# An antibody Fv against an SH3b domain-containing protein

The surface covered by this antibody Fv was a patch of strands and loops, mixing tyrosines, leucines and acidic side chains, on an SH3b domain-containing protein from Moraxella pluranimalium. All structures and effects described here came from computational prediction, not measurement, and may not reflect real binding.

Target sequence, possibly one domain of the protein: MLMPSISHARPQCYVDDPTGTPLNVRSTPNGQVIGRLKNGEPLFIIGDAIDSRGRAWLKIIYDTPNGGVEAYIYGEYYSCLDT

Starting binder: VH: EVQLVESGAEVKKPGASVKVSCKASGYTFTNFKIHWVRQAPGQRLEWMGWILGFSPFAKYSQKFQDRVTITRDTSASTAYMELSSLRSEDTAIYYCARERGLEKESIGSTNGHFLAYWGQGTLVTVSS VL: QSALTQPASVSGSPGQSITISCTGTSSDVRNLLGLSWFQQHPGKAPKLMLYDVSERSSGVSSRFSGSKSGNTASLTISGLQAEDEADYYCSSITRDAVRVFGGGTKLTVL

Here is the predicted structure of the unmutated complex.
């Protein structure tokens, strides 16, 4: 039996950066950049974290060619569907 | 329908603190930021800061960062703004506001961050 | 002192068109990122009228329109009506995602 992938979920939240720049995806809060997301890309938010400087990060499932990994984005650049 | 209902008017003395609440309903509270904006009598709107829905992290206007604390209680769907060391010039109406959010058609358009929903405002009067 | 400059007042007669300007004067708001317009009647909360320069918020009359040229945005109200008498504020977002409001414009309908 094939299990549904993360890409078949209906995300409620998306990258929404009013400054227009791509959003860095990091392996740890404020850590190594492992990817980038553009405005309109879906976010699968599973939690939050605070970095050593007190800044908020959203914990997400980030899709890679080898499956989803836990990753972090800076916590102000999202908007959700109002349903 | 989205509603933001703020706590009642407050009268304070200089040096005191005030904590205004903003009870949200009609949406998934953790999905949306809440902003705080104030307006002194006859003056412009002045942004104070916001709090994330998914996290207790708040961002503050540089003007207010030493005196304002924004918090939330997700189990009560309520945001709070506390302003300390009050002065007479802090007499104002304090509004909470929620971002517009997205519709299916607006995904990718950067249109989710605009302040579409507002509380009724809380008058805080600071007088000796 | 406001990085977003608006005229203090504008007036018009019923049925006319009027325009309210909003100019970004500092480097962090000069490009008018996230430009929006709010209407505020006395004793009421602000109401979002236009967002992203020209997009009308839900339920807003097509008499309200917006544009931007260079560092100046404009709110135009056509077919002016008595209920349009209010304060109008522009707002923008800095490069650091900080919200800024203009000084406001009082619209009087004569």
């Amino acid at each position: 039996m094939l299990m549904p992938s993360i890409s078949h979920a209906r995300p409620q939240c998306y990258v929404d950066d009013p400054t227009g720049t791509p959003l860095n995806v990091r392996s740890t809060p404020n850590g190594q950049v492992i990817g980038r997301l553009k405005n309109g890309e879906p976010l699968f938010i599973i939690g939050d974290a605070i970095d050593s400087r007190g800044r908020a990060w959203l914990k997400i499932i980030y899709d890679t060619p080898n499956g989803g990994v836990e990753a972090y984005i800076y916590g102000e650049y999202y908007s959700c569907l109002d349903t | 329908e989205v509603q933001l209902v703020e706590s009642g008017a407050e009268v304070k003395k200089p040096g005191a603190s005030v904590k205004v609440s903003c009870k949200a309903s009609g949406y998934t509270f953790t999905n949306f930021k809440i902003h705080w904006v104030r307006q002194a009598p006859g003056q412009r709107l002045e942004w104070m800061g916001w709090i994330l829905g998914f996290s207790p992290f708040a961002k503050y206007s540089q003007k207010f960062q030493d005196r304002v604390t924004i918090t939330r209680d997700t189990s009560a769907s309520t945001a709070y703004m506390e302003l300390s060391s009050l002065r007479s010039e802090d007499t104002a109406i304090y509004y909470c506001a929620r971002e517009r959010g997205l519709e299916k058609e607006s995904i990718g358009s950067t249109n989710g961050h605009f302040l579409a929903y507002w509380g009724q405002g809380t008058l805080v009067t600071v007088s000796s | 002192q406001s990085a977003l400059t608006q005229p203090a007042s504008v007036s018009g007669s019923p049925g006319q068109s009027i325009t309210i300007s909003c100019t970004g004067t500092s480097s962090d708001v000069r490009n008018l990122l996230g430009l929006s317009w709010f209407q505020q009647h006395p004793g009421k909360a602000p109401k979002l009228m236009l967002y992203d320069v020209s997009e009308r918020s839900s339920g807003v009359s097509s008499r309200f329109s917006g544009s931007k040229s260079g560092n100046t945005a404009s709110l135009t109200i056509s077919g002016l009506q008595a209920e349009d008498e209010a304060d109008y504020y522009c707002s923008s977002i800095t490069r650091d995602a900080v919200r800024v409001f203009g000084g406001g414009t009082k619209l009087t309908v004569l």

Numbering is sequential along each chain and follows no antibody scheme. Binder residues are labelled VH or VL, and unlabelled residues belong to the target. Each variant was built on, and compared with, the best design so far, called the incumbent.

At the start, CDR-H1 lay against Cys80, Asp82 and Glu76, while CDR-H2 covered the region around Ala56, Leu58 and Tyr78. CDR-H3 ran from Asp82 across Tyr14 to Asp16 and Pro18.

## 1. VH Phe54Ala/Ile107Met

The variant VH Phe54Ala/Ile107Met was predicted to bind more loosely than the incumbent. In CDR-H2, VH Phe54 had packed against Cys13, Ile45, Leu58 and Tyr78, whereas alanine only grazed Tyr78. In CDR-H3, methionine kept the isoleucine's contacts with Tyr14 and Leu81 but lost Gly40. VH His113 gained hydrogen bonds to Asp16. Stripping a ring from a hydrophobic patch was a plausible cost, although the two replacements were not separated.

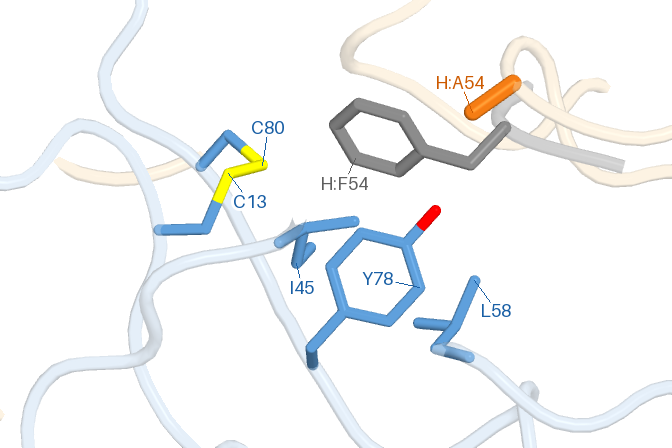
VH Phe54Ala beside Cys13, Ile45, Leu58 and Tyr78, with the old side chain gray, the new one orange and target residues blue. Here and below, any dashes link polar atoms that lie close in one sampled model; a bond that most other predictions lack is treated as absent in the text.

## 2. VH Gly101Gln

With VH Gly101Gln, modelled binding dropped. This CDR-H3 glycine had scarcely reached Cys80. Glutamine packed against Asp82, and VH Thr110 gained a hydrogen bond to Asn39, but VH Leu102 and VH Ile107 both lost their packing on Leu81. Adding a side chain may have shifted a loop that relied on glycine's flexibility.

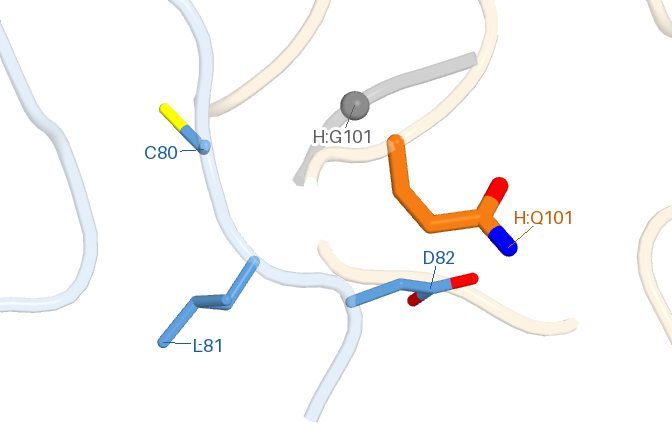
VH Gly101Gln near Cys80, Leu81 and Asp82.

## 3. VH Ile107Phe

Binding was evaluated for VH Ile107Phe, which was predicted to hurt it. Like methionine earlier, phenylalanine retained Tyr14 and Leu81 but lost Gly40, while VH His113 gained hydrogen bonds and packing with Asp16. A glycine lets neighbours approach the backbone closely, and compact, branched isoleucine probably fitted there better than a broad ring.

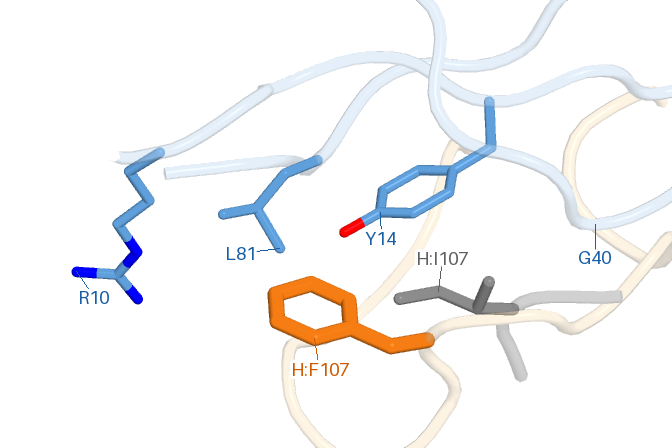
VH Ile107Phe with Arg10, Tyr14, Gly40 and Leu81.

## 4. VH Asn111Ser

The binder was changed by VH Asn111Ser, and predicted binding improved. Asparagine at this CDR-H3 position had made only glancing contact with Asp16. Serine formed a hydrogen bond to it, and VH His113 gained packing on the same residue. The shorter side chain apparently placed its hydroxyl at a suitable distance from the aspartate. This variant became the incumbent.

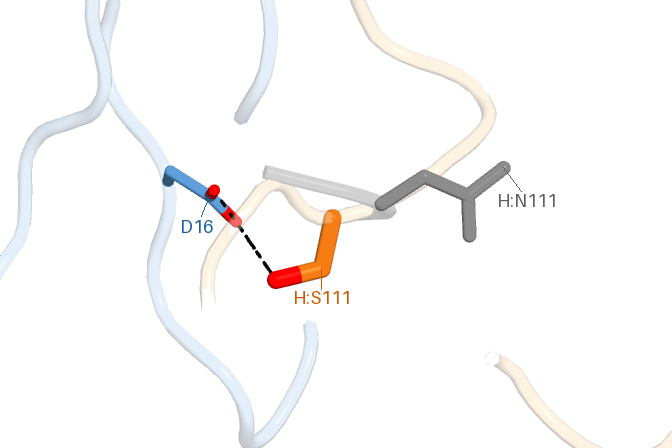
VH Asn111Ser next to Asp16.

## 5. VH Phe57Tyr/VL Val98Lys

The variant VH Phe57Tyr/VL Val98Lys was expected to bind more tightly than the incumbent. In CDR-H2, tyrosine preserved the phenylalanine's packing on Arg55 and Ala56 and added both packing and a hydrogen bond with Glu76. VL position 98, in CDR-L3, had no stable target contact before or after. The new hydroxyl offered the simplest explanation, but lysine might have contributed indirectly near this acidic surface. Both replacements were carried forward.

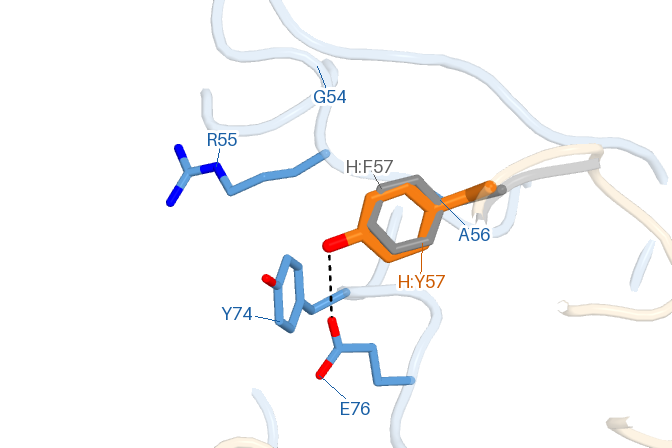
VH Phe57Tyr with Arg55, Ala56 and Glu76.

## 6. VH His113Arg

When VH His113Arg was tried, computed binding fell sharply. The CDR-H3 histidine had packed on Asp16 and Pro18 and hydrogen-bonded to the Asp16 backbone. Arginine kept the packing but bonded to the Glu76 backbone instead, and VH Tyr117 lost its packing on Asp82. Nearby acids did not make arginine a good fit, perhaps because it was too long to reproduce the histidine's bond.

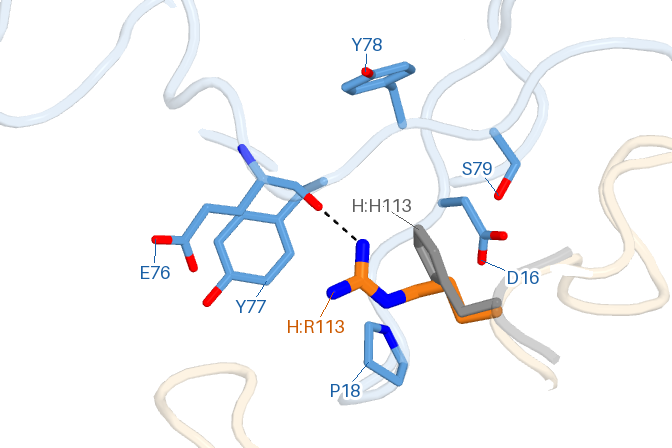
VH His113Arg with Asp16, Pro18 and Glu76.

## 7. VH Lys104Arg

On evaluation, VH Lys104Arg neither helped nor hurt predicted binding. The lysine, in CDR-H3, had sat close to the similarly charged Arg10. Arginine added a hydrogen bond to Tyr14 and packing on Leu81, but left a positive charge in the same place. The new contacts brought no evident benefit, and lysine was kept.

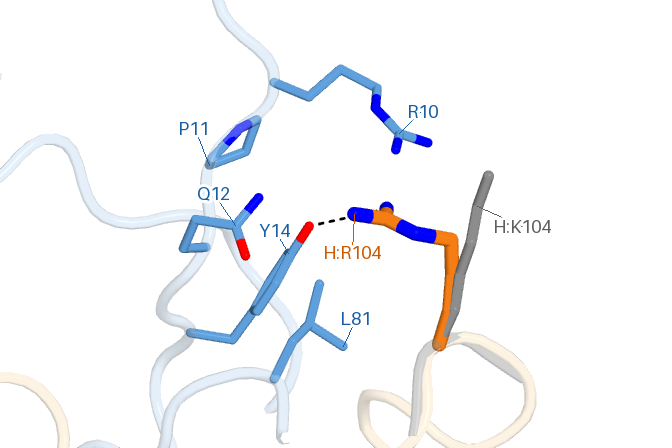
VH Lys104Arg near Arg10, Tyr14 and Leu81.

## 8. VH Arg98His/VL Ala97Arg

The replacements VH Arg98His/VL Ala97Arg were followed by a severe impairment of predicted binding. VH Arg98, at the base of CDR-H3, had formed a salt bridge with Asp82, and VL Ala97 in CDR-L3 had brushed Glu76. The variant could not be placed reliably on the target, so its contacts were unknown. Histidine, shorter and mostly uncharged, would be a poor partner for the salt bridge, while arginine might have crowded the loop around Glu76. Either could have been responsible.

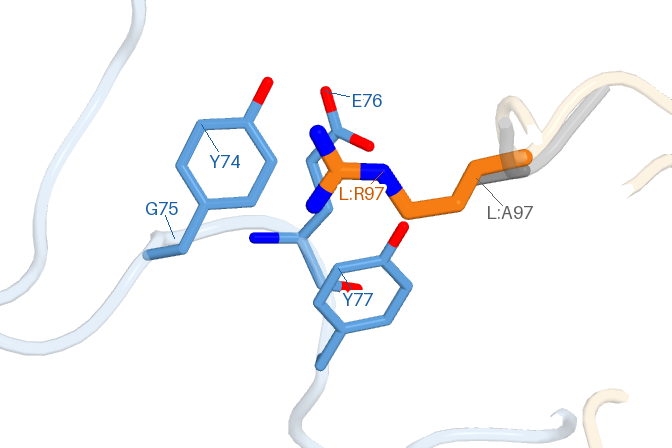
VL Ala97Arg laid onto the earlier design's pose, near Gly75, Glu76 and Tyr77.

## 9. VH Leu52Thr/Gly53Trp

The variant VH Leu52Thr/Gly53Trp was predicted to be far looser than the incumbent. In CDR-H2, leucine had lightly touched Ala56, Gly75 and Tyr78, and threonine held no lasting contact. Tryptophan packed on and hydrogen-bonded to Tyr78, which glycine had only skimmed.

Neighbouring contacts also moved: VH Phe32 traded Cys80 for Asp82, VH Tyr57 traded its packing on Glu76 for Ile50, and VH Lys59 gained packing on Glu76. This rearrangement suggested that the pair disturbed the seating of the binder, outweighing any local gain.

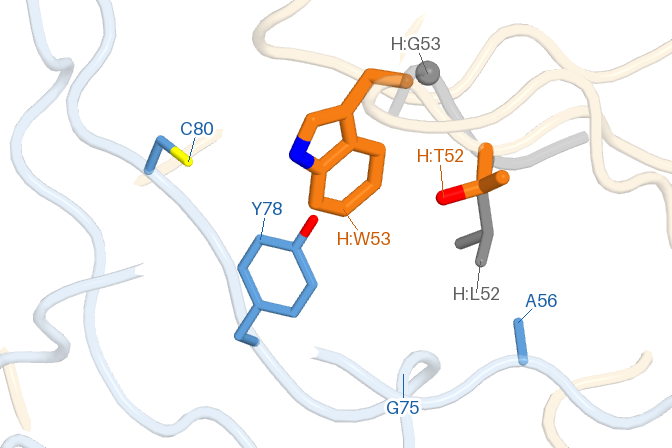
VH Leu52Thr/Gly53Trp with Ala56, Gly75, Tyr78 and Cys80.

## 10. VH Tyr57Gly/Gly112Asp

With VH Tyr57Gly/Gly112Asp, modelled binding dropped steeply, and no trustworthy binding arrangement emerged. The first replacement removed the ring that had contacted Arg55, Ala56 and Glu76. The second put a negative charge at a CDR-H3 position whose backbone had hydrogen-bonded to Asp16. Lost packing and repulsion between aspartates were both plausible causes, but could not be told apart.

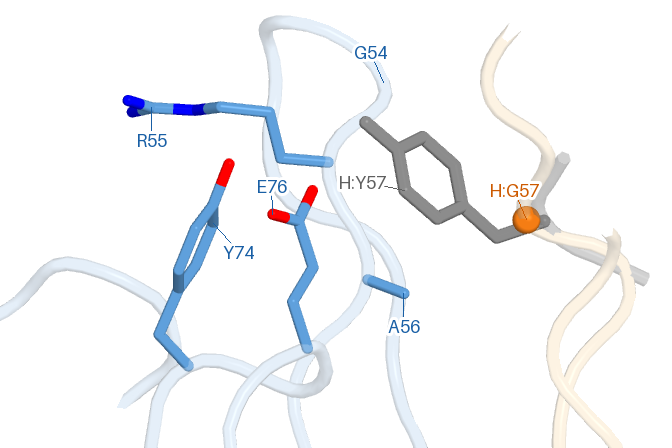
VH Tyr57Gly laid onto the earlier design's pose, beside Arg55, Ala56 and Glu76.

## 11. VH Tyr57Asn/Arg98Lys

Binding was evaluated for VH Tyr57Asn/Arg98Lys, which hurt it in the prediction. Asparagine packed only on Ala56, giving up the tyrosine's contacts with Arg55 and Glu76. Lysine preserved the salt bridge to Asp82, but VH Tyr117 lost its hydrogen bond and packing there. VL Ala97 gained packing on Glu76. With contacts lost in both regions, this variant alone could not apportion the cost.

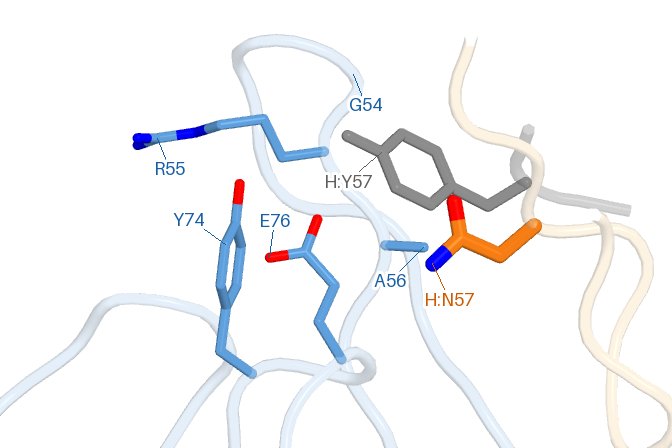
VH Tyr57Asn with Arg55, Ala56 and Glu76.

## 12. VH Phe54Arg/His113Tyr

The binder was changed by VH Phe54Arg/His113Tyr, and a large loss of predicted binding followed. In the incumbent, VH Phe54 packed on Asp48, Leu58 and Tyr78, while VH His113 engaged Asp16 and Pro18. The variant's position on the target was too uncertain to read contacts from. Arginine would bring charge into a largely hydrophobic patch, and tyrosine might be too large to mimic histidine, but neither effect was isolated.

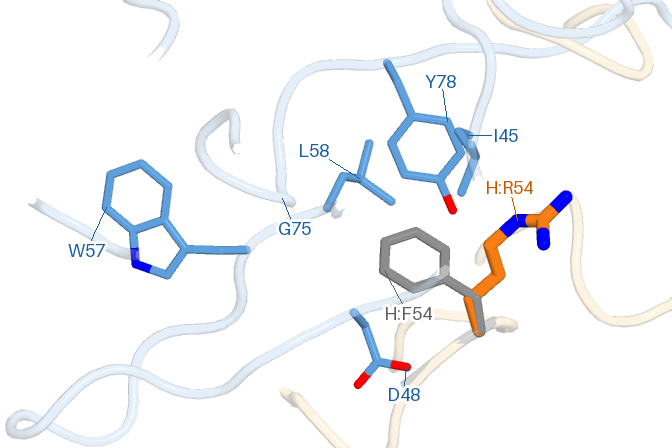
VH Phe54Arg laid onto the earlier design's pose, near Asp48, Leu58 and Tyr78.

## 13. VH Arg98Lys

On its own, VH Arg98Lys was expected to bind more weakly than the incumbent. The salt bridge with Asp82 again survived, while packing on Glu76 was lost by VH Tyr57 and gained by VL Ala97. These shifts did not clearly explain the result, though arginine's flat, branched tip may have held the carboxylate better than lysine's amine. Because this replacement was costly alone, the decline in variant 11 could not simply be assigned to VH Tyr57Asn.

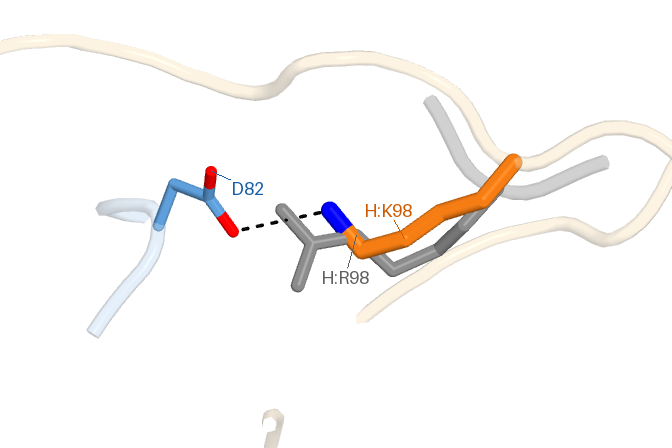
VH Arg98Lys beside Asp82.

## 14. VH Ile107Val

When VH Ile107Val was tried, computed binding held steady. Valine lost Leu81 but kept Tyr14 and Gly40, whereas methionine and phenylalanine had kept Leu81 and lost Gly40. The comparison suggested that a compact, beta-branched fit against Tyr14 and Gly40 mattered more here than reaching Leu81. The incumbent retained isoleucine.

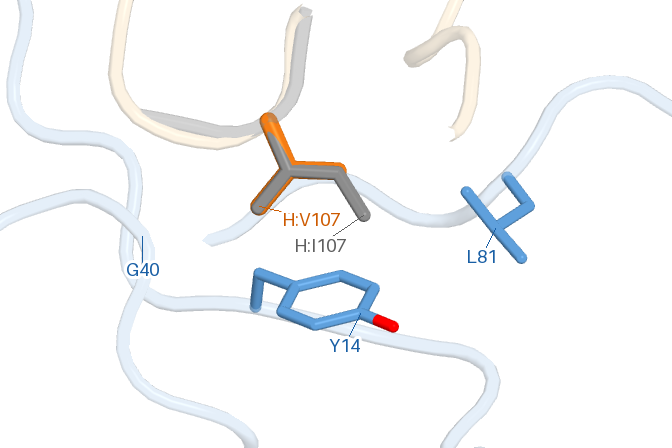
VH Ile107Val with Tyr14, Gly40 and Leu81.

## 15. VH Arg100His

Evaluation of VH Arg100His indicated that it hurt predicted binding. The CDR-H3 arginine had made only marginal contact with Asp82, and histidine had no consistent target contact. However, VH Leu102 lost its packing on Leu81 and its backbone hydrogen bond with Asp82, and VH Tyr117 also lost its bond to Asp82. VH Phe32 gained packing on Asp82, as did VL Ala97 on Glu76. The arginine may therefore have supported the loop's shape more than its own contacts implied.

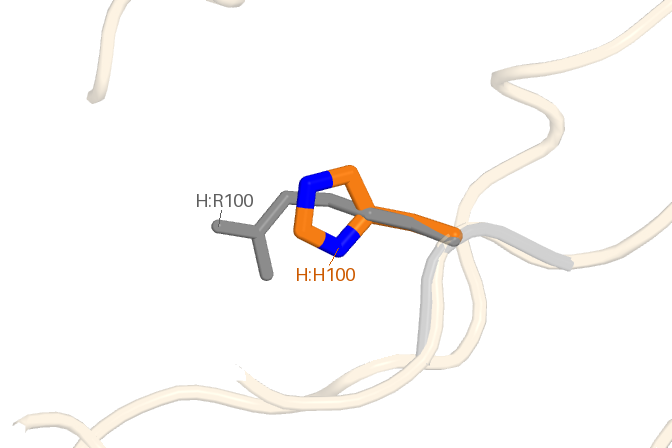
VH Arg100His, with no target residue close enough to be drawn.

## 16. VH Gly108Tyr/Ser111Tyr

The replacements VH Gly108Tyr/Ser111Tyr, both in CDR-H3, impaired modelled binding. The first tyrosine packed on Asn39 and Gly40, which glycine had hardly reached. The second packed on Asp16, Asp17 and Pro18 but gave up the serine's hydrogen bond to Asp16. Packing on Asp82 passed from VH Tyr117 to VH Phe32, and VL Ala97 gained contact with Glu76. The added aromatic surface apparently failed to repay the lost bond or the lost glycine flexibility.

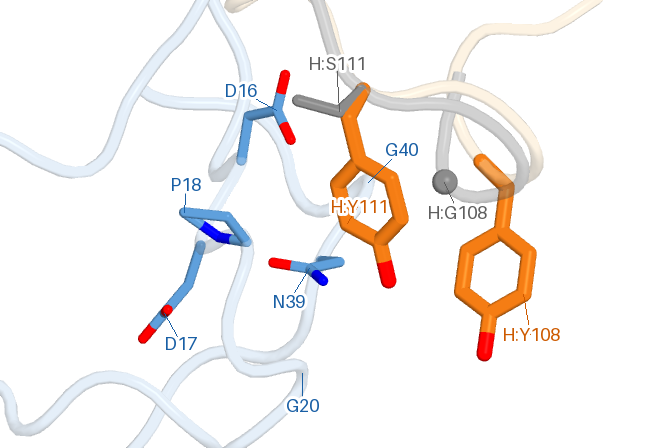
VH Gly108Tyr/Ser111Tyr with Asp16, Asp17, Pro18, Asn39 and Gly40.

## 17. VL Ala97Asn/Arg99Val

The variant VL Ala97Asn/Arg99Val was predicted to bind more tightly than the incumbent. In CDR-L3, alanine had only brushed Glu76, whereas asparagine hydrogen-bonded to it and packed on Tyr77. VL position 99 had no stable target contact either way, and the backbone of VL Arg95 lost a hydrogen bond to Tyr77. A modest amide seemed to suit this site, although an indirect contribution from valine remained possible. Both replacements were kept.

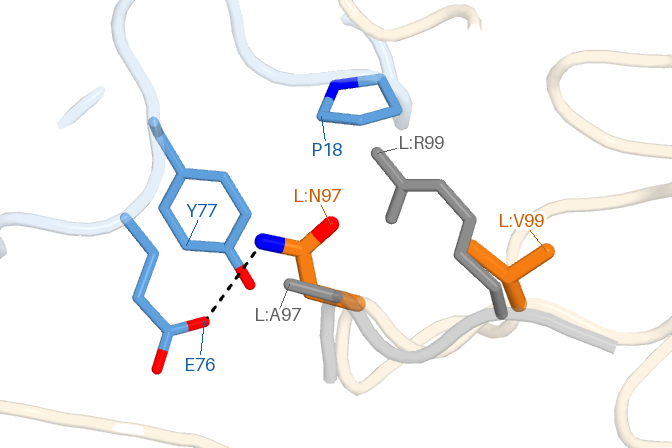
VL Ala97Asn/Arg99Val near Pro18, Glu76 and Tyr77.

## The resulting design

Variant 17 was the best design overall, carrying VH Phe57Tyr/Asn111Ser and VL Ala97Asn/Val98Lys/Arg99Val. It was predicted to bind far better than the starting design, and its interface was modelled with confidence. VH Tyr57 still packed on Glu76, although their hydrogen bond was no longer evident.

Final binder: VH: EVQLVESGAEVKKPGASVKVSCKASGYTFTNFKIHWVRQAPGQRLEWMGWILGFSPYAKYSQKFQDRVTITRDTSASTAYMELSSLRSEDTAIYYCARERGLEKESIGSTSGHFLAYWGQGTLVTVSS VL: QSALTQPASVSGSPGQSITISCTGTSSDVRNLLGLSWFQQHPGKAPKLMLYDVSERSSGVSSRFSGSKSGNTASLTISGLQAEDEADYYCSSITRDNKVVFGGGTKLTVL

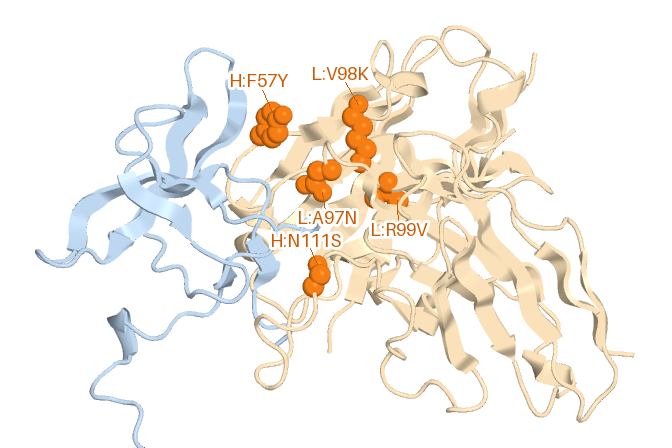
The whole final complex, with the target pale blue, the binder pale orange and side chains that differ from the start shown as orange spheres.

## What this target wants from a binder

The predictions favored well-fitted polar partners for three acidic residues. Asp16 was served by a small hydroxyl at VH 111, the backbone of VH Gly112 and histidine at VH 113. Glu76 was surrounded by VH Lys33, VH Trp50, VH Tyr57, VH Lys59 and VL Asn97. Asp82 was held by VH Tyr117, the backbone of VH Leu102 and a salt bridge from VH 98, where arginine was preferred to lysine.

Around these, the favored designs kept phenylalanine at VH 54 against Leu58 and Tyr78, an aromatic ring at VH 57 against Arg55 and Ala56, and leucine at VH 102 against Tyr14 and Ser79 to Leu81. Isoleucine or valine suited VH 107, beside Tyr14 and Gly40.

The predictions argued against arginine at VH 113, phenylalanine at VH 107, histidine in place of VH Arg100 and glutamine in place of VH Gly101. Larger residues at the glycines VH 53, 108 and 112 also appeared unfavorable, though each was tested only alongside another replacement. Overall, the predictions favored modest polar additions that preserved the existing fit over bulky side chains that merely touched more surface.